# Antibody variants against Sedimenticola glutaredoxin

The target was glutaredoxin from Sedimenticola: MQIELFSSPGCGRCGETAALLEELVLDLDRADIHWRLVDVIEELDYAVALGVLATPAIAIGGRLVHTGAPGRRRLRELIEEAGDG

The starting antibody Fv, with its heavy (HC) and light (LC) chains each numbered sequentially, was: VH: QVQLKESGPGLVAPSQSLSITCTVSGFSLTSYEVHWVRQPPGKGLEWLGVILRVGWPLYNSALMSRLSINRDNSKSQVFLKLNSLQTDDTAIYYCARTGDENRRYIKYWGQGTLVTVSA VL: DIQMTQSPASLSASVGETVTITCRASENIGDSLAWYQHKQGKSPQLLVYNADDLAEGVPSRFSGSGSGTQFSLKINSLQPEDFGSYYCQHASPTSYTFGGGTKLEIK

Co-folded model of the target and the binder:
Amino acid sequence: MQIELFSSPGCGRCGETAALLEELVLDLDRADIHWRLVDVIEELDYAVALGVLATPAIAIGGRLVHTGAPGRRRLRELIEEAGDG
Amino acid sequence: QVQLKESGPGLVAPSQSLSITCTVSGFSLTSYEVHWVRQPPGKGLEWLGVILRVGWPLYNSALMSRLSINRDNSKSQVFLKLNSLQTDDTAIYYCARTGDENRRYIKYWGQGTLVTVSA
Amino acid sequence: DIQMTQSPASLSASVGETVTITCRASENIGDSLAWYQHKQGKSPQLLVYNADDLAEGVPSRFSGSGSGTQFSLKINSLQPEDFGSYYCQHASPTSYTFGGGTKLEIK
């Protein structure tokens, strides 16, 4: 499972979201869960293809699942739902 | 063998900027996060920040307006920069990496470098 | 931010004694707590992680306990090499915080 956090320069809530995502990935402790940071400026075509309209945004398995900064419960649900699929 | 080594300026004047380089070996910066910790003389340990495996820095909220952490993965180097130095920024500065079986907790430390902020 | 209140700030003890150092978190942190030993002129050393798991190579006379907001480090049968400073730390990407430290001195 690949999780992607979309960020941009001046993203006010990207740090908060990055910290929460890293915490949850550490808590889950699954070798098959990875995440990467996506700079929307450097990967603009990819971000547009997924429909990323604002940062932060989260994609799982190459599909946009959330726009904005999710709370801990919501982010955990998104990760768990993707694992069920 | 995991190793970290800090290289700093030794003596810096107030109001200037501090730059410290952490050179690592035995691991990739894309596989492990690197923390920065300092200890002022006669005081306790203070966490400064971390650069995550993904390259995003997180900072101690008390210092974040003056602090930046960057890296060069190809050179195996992590950089600490602290702006607007005051004399109470005098400390031994450490870089450190988390463990292998438990990646949450700092385990491997550099030997530290003393930075003195004095007129 | 989560605050870590460590006590006592200093402690005198003799070789062979048993001592306990405590750490209180301002909020429930589960078991996300580590203990470090720091001797003058040396780098810090991880002793305990996850509140009660002993780090590799640490003598079994060290033990950690607690969860939530109350944590302890116990050192049985103190050895000369155990004198130095001890720190607890909450270890989370959302909050990293060291306790104020405990200086353990030979009586």

All structures and outcomes here were computed, and none reflects a measured affinity.

## HC L52T, L58P and R104K

HC L52 lay against target E22 and W35, HC L58 touched target A19, and HC R104 formed salt bridges with target E23 and D27. Swapping in threonine, proline and lysine, respectively, left a far weaker predicted binder than the starting baseline. The variant could not be placed reliably on the target. Proline may have distorted CDR-H2, but no single mutation could be blamed.

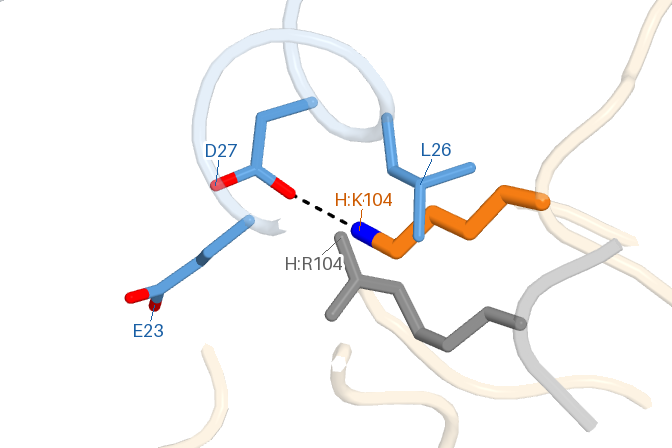
HC R104K is shown with target E23, L26 and D27, with the old side chain gray, the new one orange and target residues blue. Throughout, dashed lines are the polar contacts of just the one model drawn; a bond that most other predictions lack is treated as absent in the text.

## HC W56Y and LC P93N

HC W56 covered target C14, G15, A18 and L37, while LC P93 rested against target A19, E22, E23 and L26. Together, HC W56Y and LC P93N were predicted to impair binding. Tyrosine kept the tryptophan's partners and added a hydrogen bond to the backbone of target G15, whereas asparagine made only a backbone hydrogen bond with target E23. The new polar contacts may not have repaid the lost proline packing or the smaller aromatic surface.

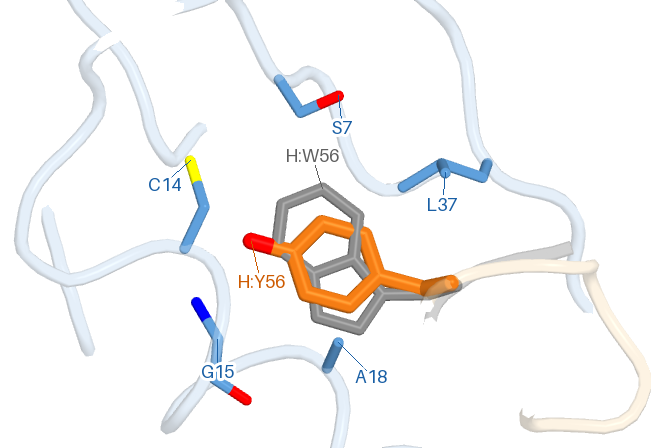
HC W56Y is shown with target S7, C14, G15, A18 and L37.

## HC L58I and R104S

This variant replaced HC L58, the contact with target A19, by isoleucine, and HC R104, the partner of target E23 and D27, by serine. Relative to the baseline, it was predicted to bind far worse. No dependable binding arrangement emerged. Serine cannot form salt bridges and isoleucine branches closer to the backbone than leucine, but the two effects were not separated.

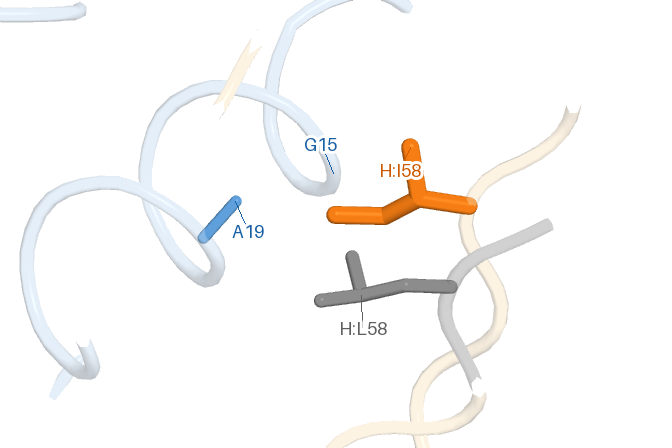
HC L58I is shown with target G15 and A19.

## HC L58F

Here HC L58, beside target A19, alone became phenylalanine. The modelled complex was likely far looser than the baseline. The ring reached target G15 as well as A19, but LC S92 lost its hydrogen bond to target E23, and LC P93 lost contact with target A19. In this setting, the larger side chain may have gained local contact by displacing the light chain.

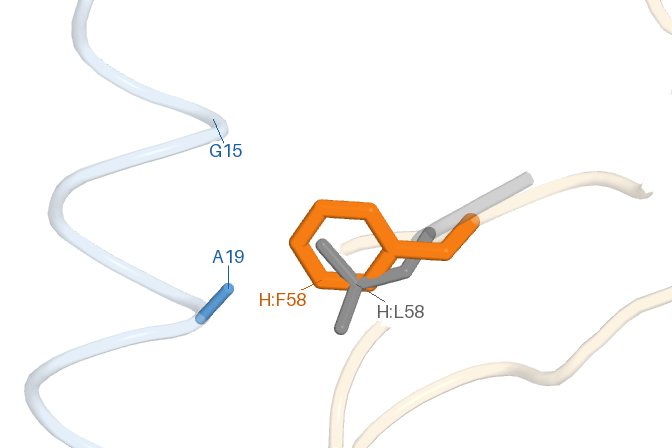
HC L58F is shown with target G15 and A19.

## HC T98V

HC T98, in CDR-H3, had no consistent contact with the target. After its mutation to valine, the antibody was expected to bind far more loosely, and its position on the target became uncertain. Contacts did not explain this, although the threonine hydroxyl may have supported the loop's shape.

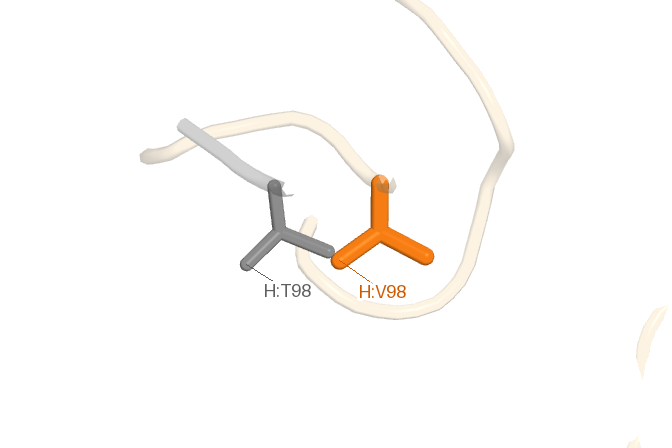
HC T98V is shown, with no target residue near enough to draw.

## HC L52V and R104E

HC L52V shortened the side chain against target E22 and W35, and HC R104E reversed the charge facing target E23 and D27. This variant was predicted to bind much less tightly than the baseline. It yielded no trustworthy complex. Repulsion between the new glutamate and the target's acids was a plausible cause, though the valine may also have contributed.

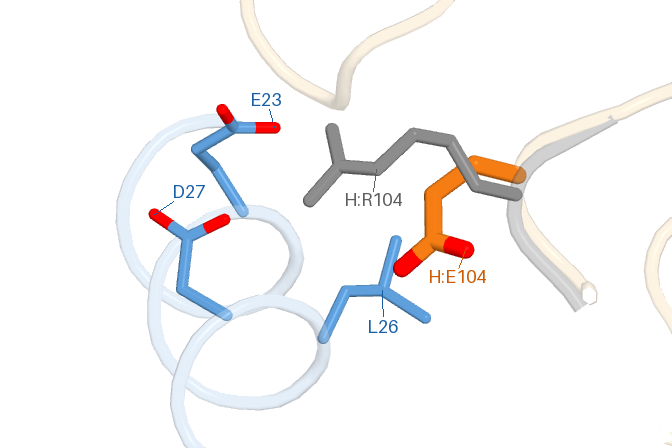
HC R104E is shown with target E23, L26 and D27, with the variant superimposed on the earlier design's pose.

## HC L52I

HC L52, in contact with target E22 and W35, was next changed to its isomer. Swapping in isoleucine left a weaker predicted binder. It kept both partners and added target A18, while HC R53 gained packing against target E22 and L26 and a backbone hydrogen bond with E22. These gains did not explain the decline, but branching near the backbone may have suited the position poorly.

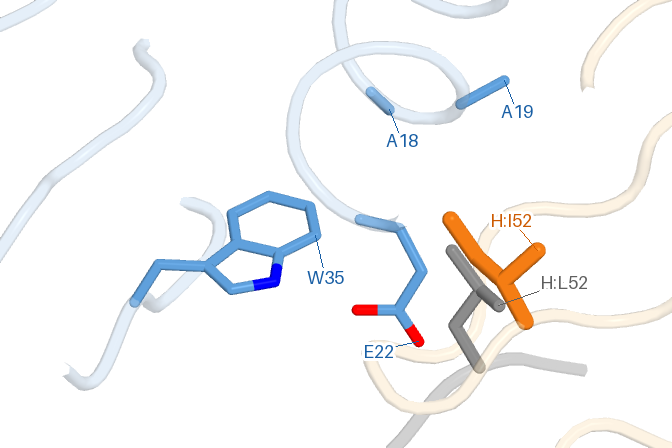
HC L52I is shown with target A18, A19, E22 and W35.

## HC R53H, HC L58F and LC S32K

In the baseline, HC R53 formed a salt bridge with target E22, HC L58 touched target A19, and LC S32 made no lasting contact. Mutation to histidine, phenylalanine and lysine, respectively, was predicted to improve binding greatly, and the variant became the baseline.

HC H53 lay against target W35 and hydrogen-bonded to its backbone. HC F58 spread over target G15, A18 and A19, whose minimal side chains leave room for a flat ring. LC K32 formed a salt bridge with target D27, and HC R104 gained contact with target L26. The two light-chain contacts lost with HC L58F alone were lost again. Since that mutation had fared badly by itself, the gain presumably depended on one or both of its companions.

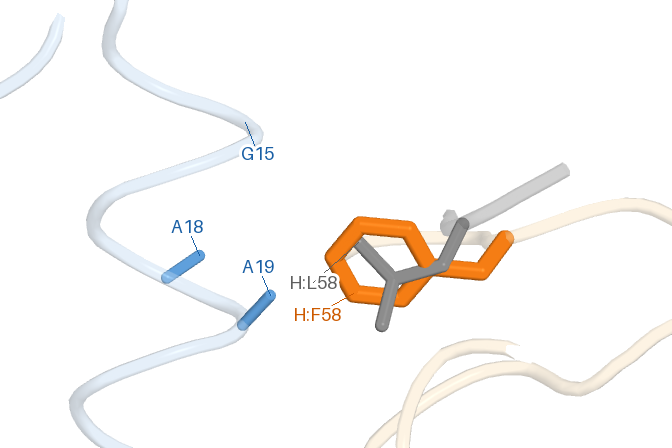
HC L58F is shown with target G15, A18 and A19.

## LC Y96P

LC Y96, in CDR-L3, did not steadily touch the target. Relative to the baseline, the proline variant was predicted to bind better, and it was carried forward. Proline made no steady contact either, so any benefit was probably indirect, perhaps through restraint of the loop bearing LC P93 and T94.

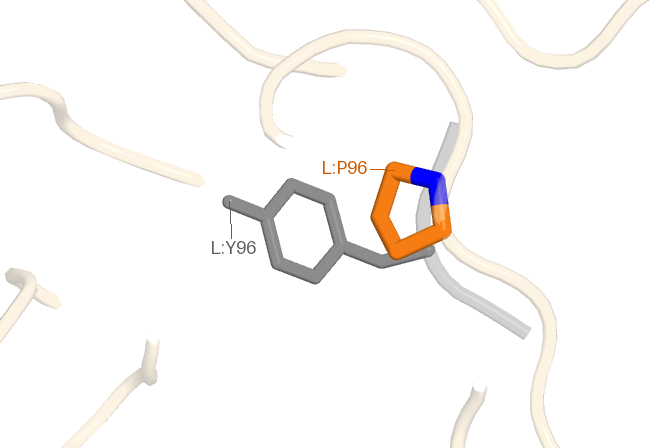
LC Y96P is shown, with no target residue within drawing range.

## HC S31D

HC S31D added a negative charge at a CDR-H1 position that had no regular target partner. Predicted binding was on par with the baseline, which was retained. Aspartate also found no partner, and probably lay too far from the target's acids to matter.

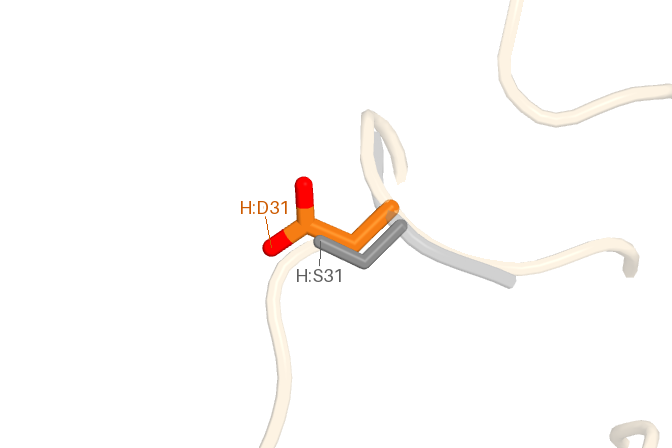
HC S31D is shown, with no target residue close enough to appear.

## HC V54T and R104Y

HC V54 sat against target strand residues W35, R36 and L37, while HC R104 paired with target E23 and D27 and touched L26. After HC V54T and R104Y, the antibody was expected to bind far more loosely. Threonine lost target L37, although HC W56 gained target A18. Tyrosine lay against target L26 and D27 and hydrogen-bonded to D27, but the salt bridges were gone. Reduced hydrophobic contact, lost charge pairing or both could have been responsible.

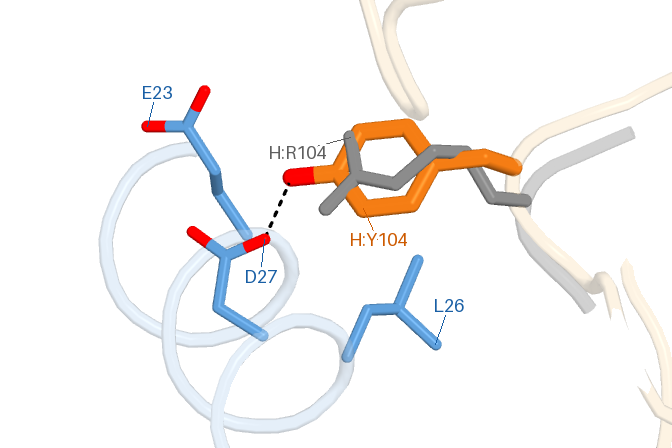
HC R104Y is shown with target E23, L26 and D27.

## HC R103K

HC R103 formed a salt bridge with target E22 and leaned on target L26. The lysine variant was predicted to bind about as tightly as the baseline and was not adopted. Lysine only grazed target L26 and made no salt bridge, suggesting that this ion pair contributed little overall.

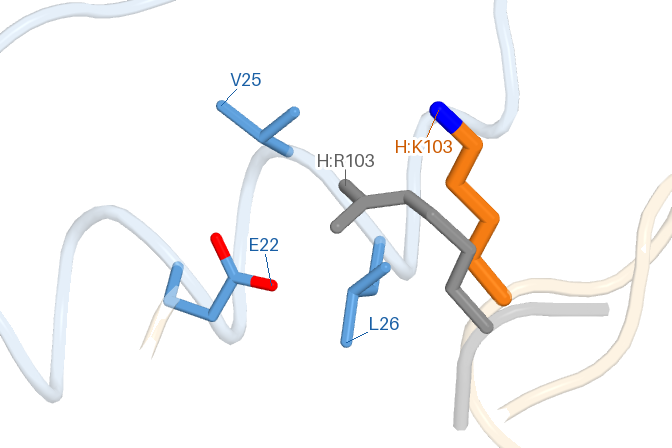
HC R103K is shown with target E22, V25 and L26.

## HC E33A and R104T

HC E33 stood close to the like charge of target E22, and HC R104 engaged target E23, L26 and D27. Swapping in alanine and threonine, respectively, left a roughly equal predicted binder, and the baseline stood. Alanine had no stable contact, threonine merely brushed target L26, and HC R103 lost its contacts with target E22 and L26. Relief of repulsion may have offset these losses. In this combination, at least, HC R104 was dispensable.

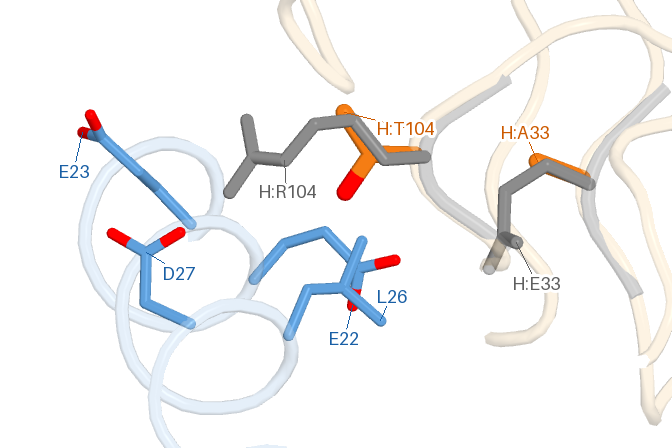
HC R104T and E33A are shown with target E22, E23, L26 and D27.

## LC T94E

LC T94 rested on target A19. Its mutation to glutamate made no appreciable difference to predicted binding and was not kept. The same contact persisted, perhaps because the side chain's carbon stem could supply it while the charge pointed away.

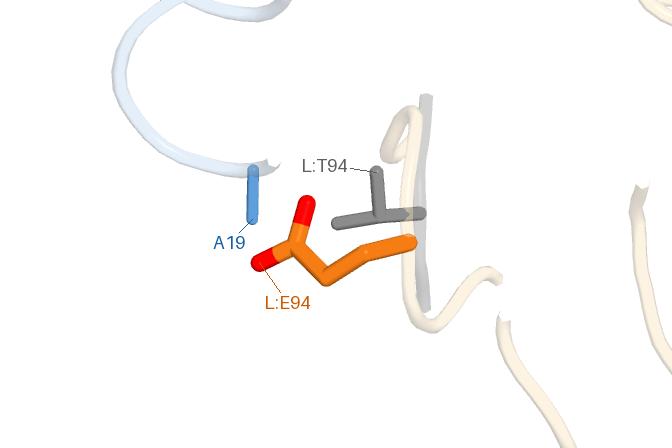
LC T94E is shown with target A19.

## HC E33N and LC S92D

HC E33 still faced target E22, while LC S92 no longer had a steady partner. Relative to the baseline, the variant with HC E33N and LC S92D was predicted to bind better, and it became the new baseline.

HC N33 hydrogen-bonded to target E22, HC H53 gained hydrogen bonds to target E22 and W35, and LC D92 made only marginal contact with target E23. Meanwhile, HC L52 lost target W35, and the salt bridges from HC R103 to target E22 and from HC R104 to target D27 disappeared. Replacing a repulsive carboxylate with a hydrogen-bonding amide offered a likely explanation, although neither mutation was tested alone.

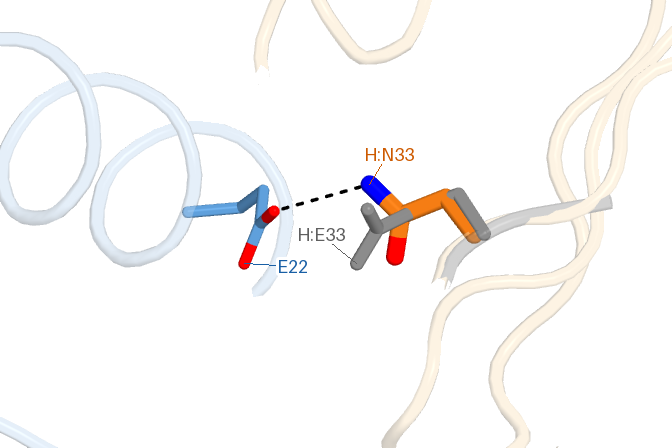
HC E33N is shown with target E22.

## HC N33D, H53Q and F58L

HC N33 and H53 both hydrogen-bonded to target E22, with H53 also engaging target W35, and HC F58 covered target G15, A18 and A19. With aspartate, glutamine and leucine at these respective positions, the modelled complex was likely looser than the baseline.

Aspartate restored the like charge beside target E22, glutamine scarcely reached target E22 and W35, and leucine lost target A18. HC L52 and W56 picked up some packing, but LC K32 lost its salt bridge, LC P93 lost target E22, and HC R104 lost target L26. Any of the three mutations could have contributed.

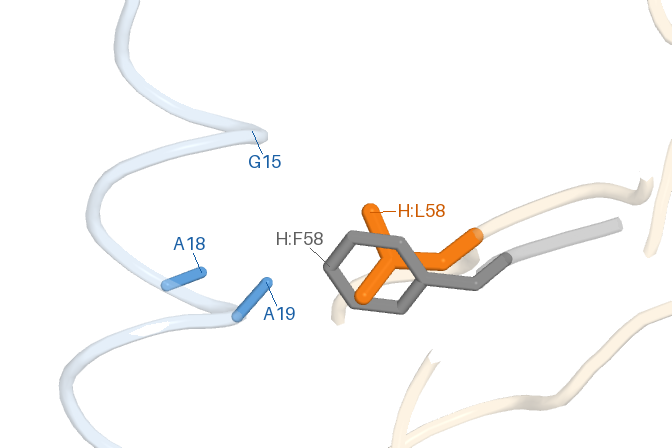
HC F58L is shown with target G15, A18 and A19.

## LC P93R

LC P93 fitted against target E22, E23 and L26. After its mutation to arginine, the antibody was expected to bind more loosely. Despite the acidic surface, arginine found no steady partner, although HC R104 regained its salt bridge with target D27. As with the earlier asparagine, the result suggested that proline's compact packing or rigidity was hard to replace.

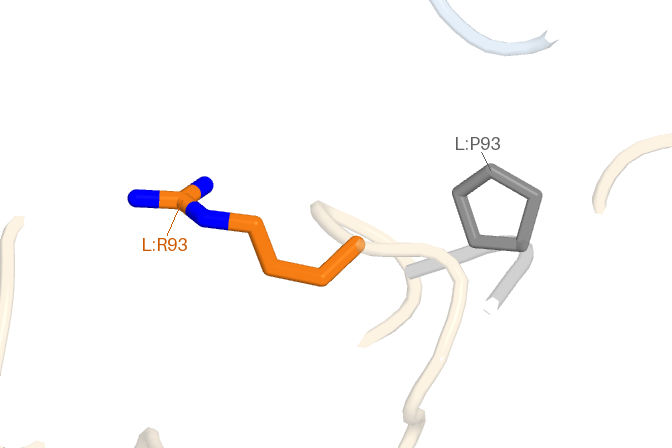
LC P93R is shown with the old binder superimposed on the new pose and no target residue near enough to draw.

## HC V54W, F58V and R103Y

HC V54 contacted target W35, R36 and L37, HC F58 covered target G15, A18 and A19, and HC R103 lightly touched target L26. The variant carrying HC V54W, F58V and R103Y was predicted to bind much less tightly than the baseline. It could not be positioned with confidence. Tryptophan may have crowded the target strand and valine may have left the helix uncovered, but the individual effects remained unknown.

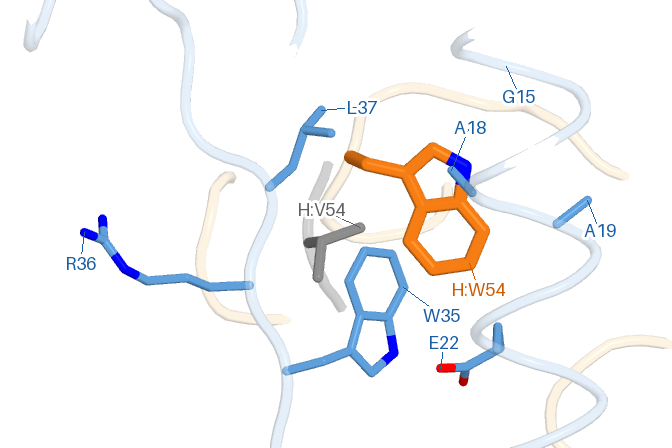
HC V54W is shown with target G15, A18, A19, E22, W35, R36 and L37.

## The resulting design and the target's preferences

The best design carried HC E33N, R53H and L58F with LC S32K, S92D and Y96P. Its interface was modelled confidently, and it was predicted to bind far better than the start.

Its sequence was: VH: QVQLKESGPGLVAPSQSLSITCTVSGFSLTSYNVHWVRQPPGKGLEWLGVILHVGWPFYNSALMSRLSINRDNSKSQVFLKLNSLQTDDTAIYYCARTGDENRRYIKYWGQGTLVTVSA VL: DIQMTQSPASLSASVGETVTITCRASENIGDKLAWYQHKQGKSPQLLVYNADDLAEGVPSRFSGSGSGTQFSLKINSLQPEDFGSYYCQHADPTSPTFGGGTKLEIK

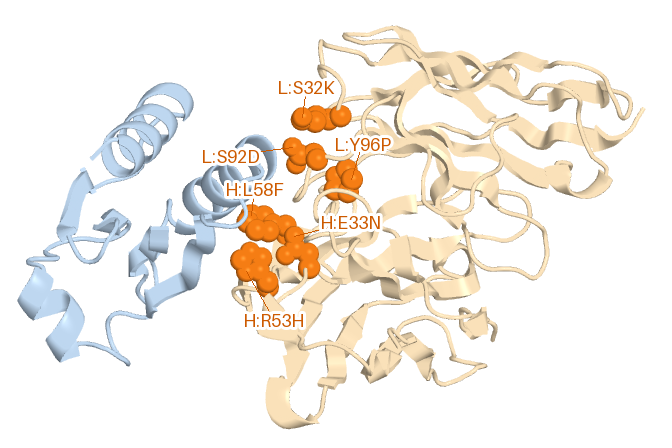
The whole final complex is shown with the target pale blue, the binder pale orange and side chains that differ from the start as orange spheres.

The predictions favored broad rings over the target's small helical residues, with HC W56 on C14, G15 and neighboring L37, and HC F58 on G15, A18 and A19. That phenylalanine was favored only alongside HC H53 and LC K32. The target strand from W35 to L37 was best served by the compact, nonpolar HC V54 and the ring of HC H53.

Around target E22, the preferred arrangement combined hydrogen bonds from HC N33 and H53 with packing from HC L52 and LC P93. Farther along the helix, it placed positive charges at HC R104 and LC K32, opposite target E23 and D27. Away from the target, HC T98 and LC P96 were favored, possibly for loop shape.

The predictions argued against an acid at HC position 33 or 104, branching near the backbone at HC position 52 or 58, and replacement of LC P93, though much of this evidence came from combined mutations. HC positions 31 and 103 and LC position 94 tolerated the single mutations tried there.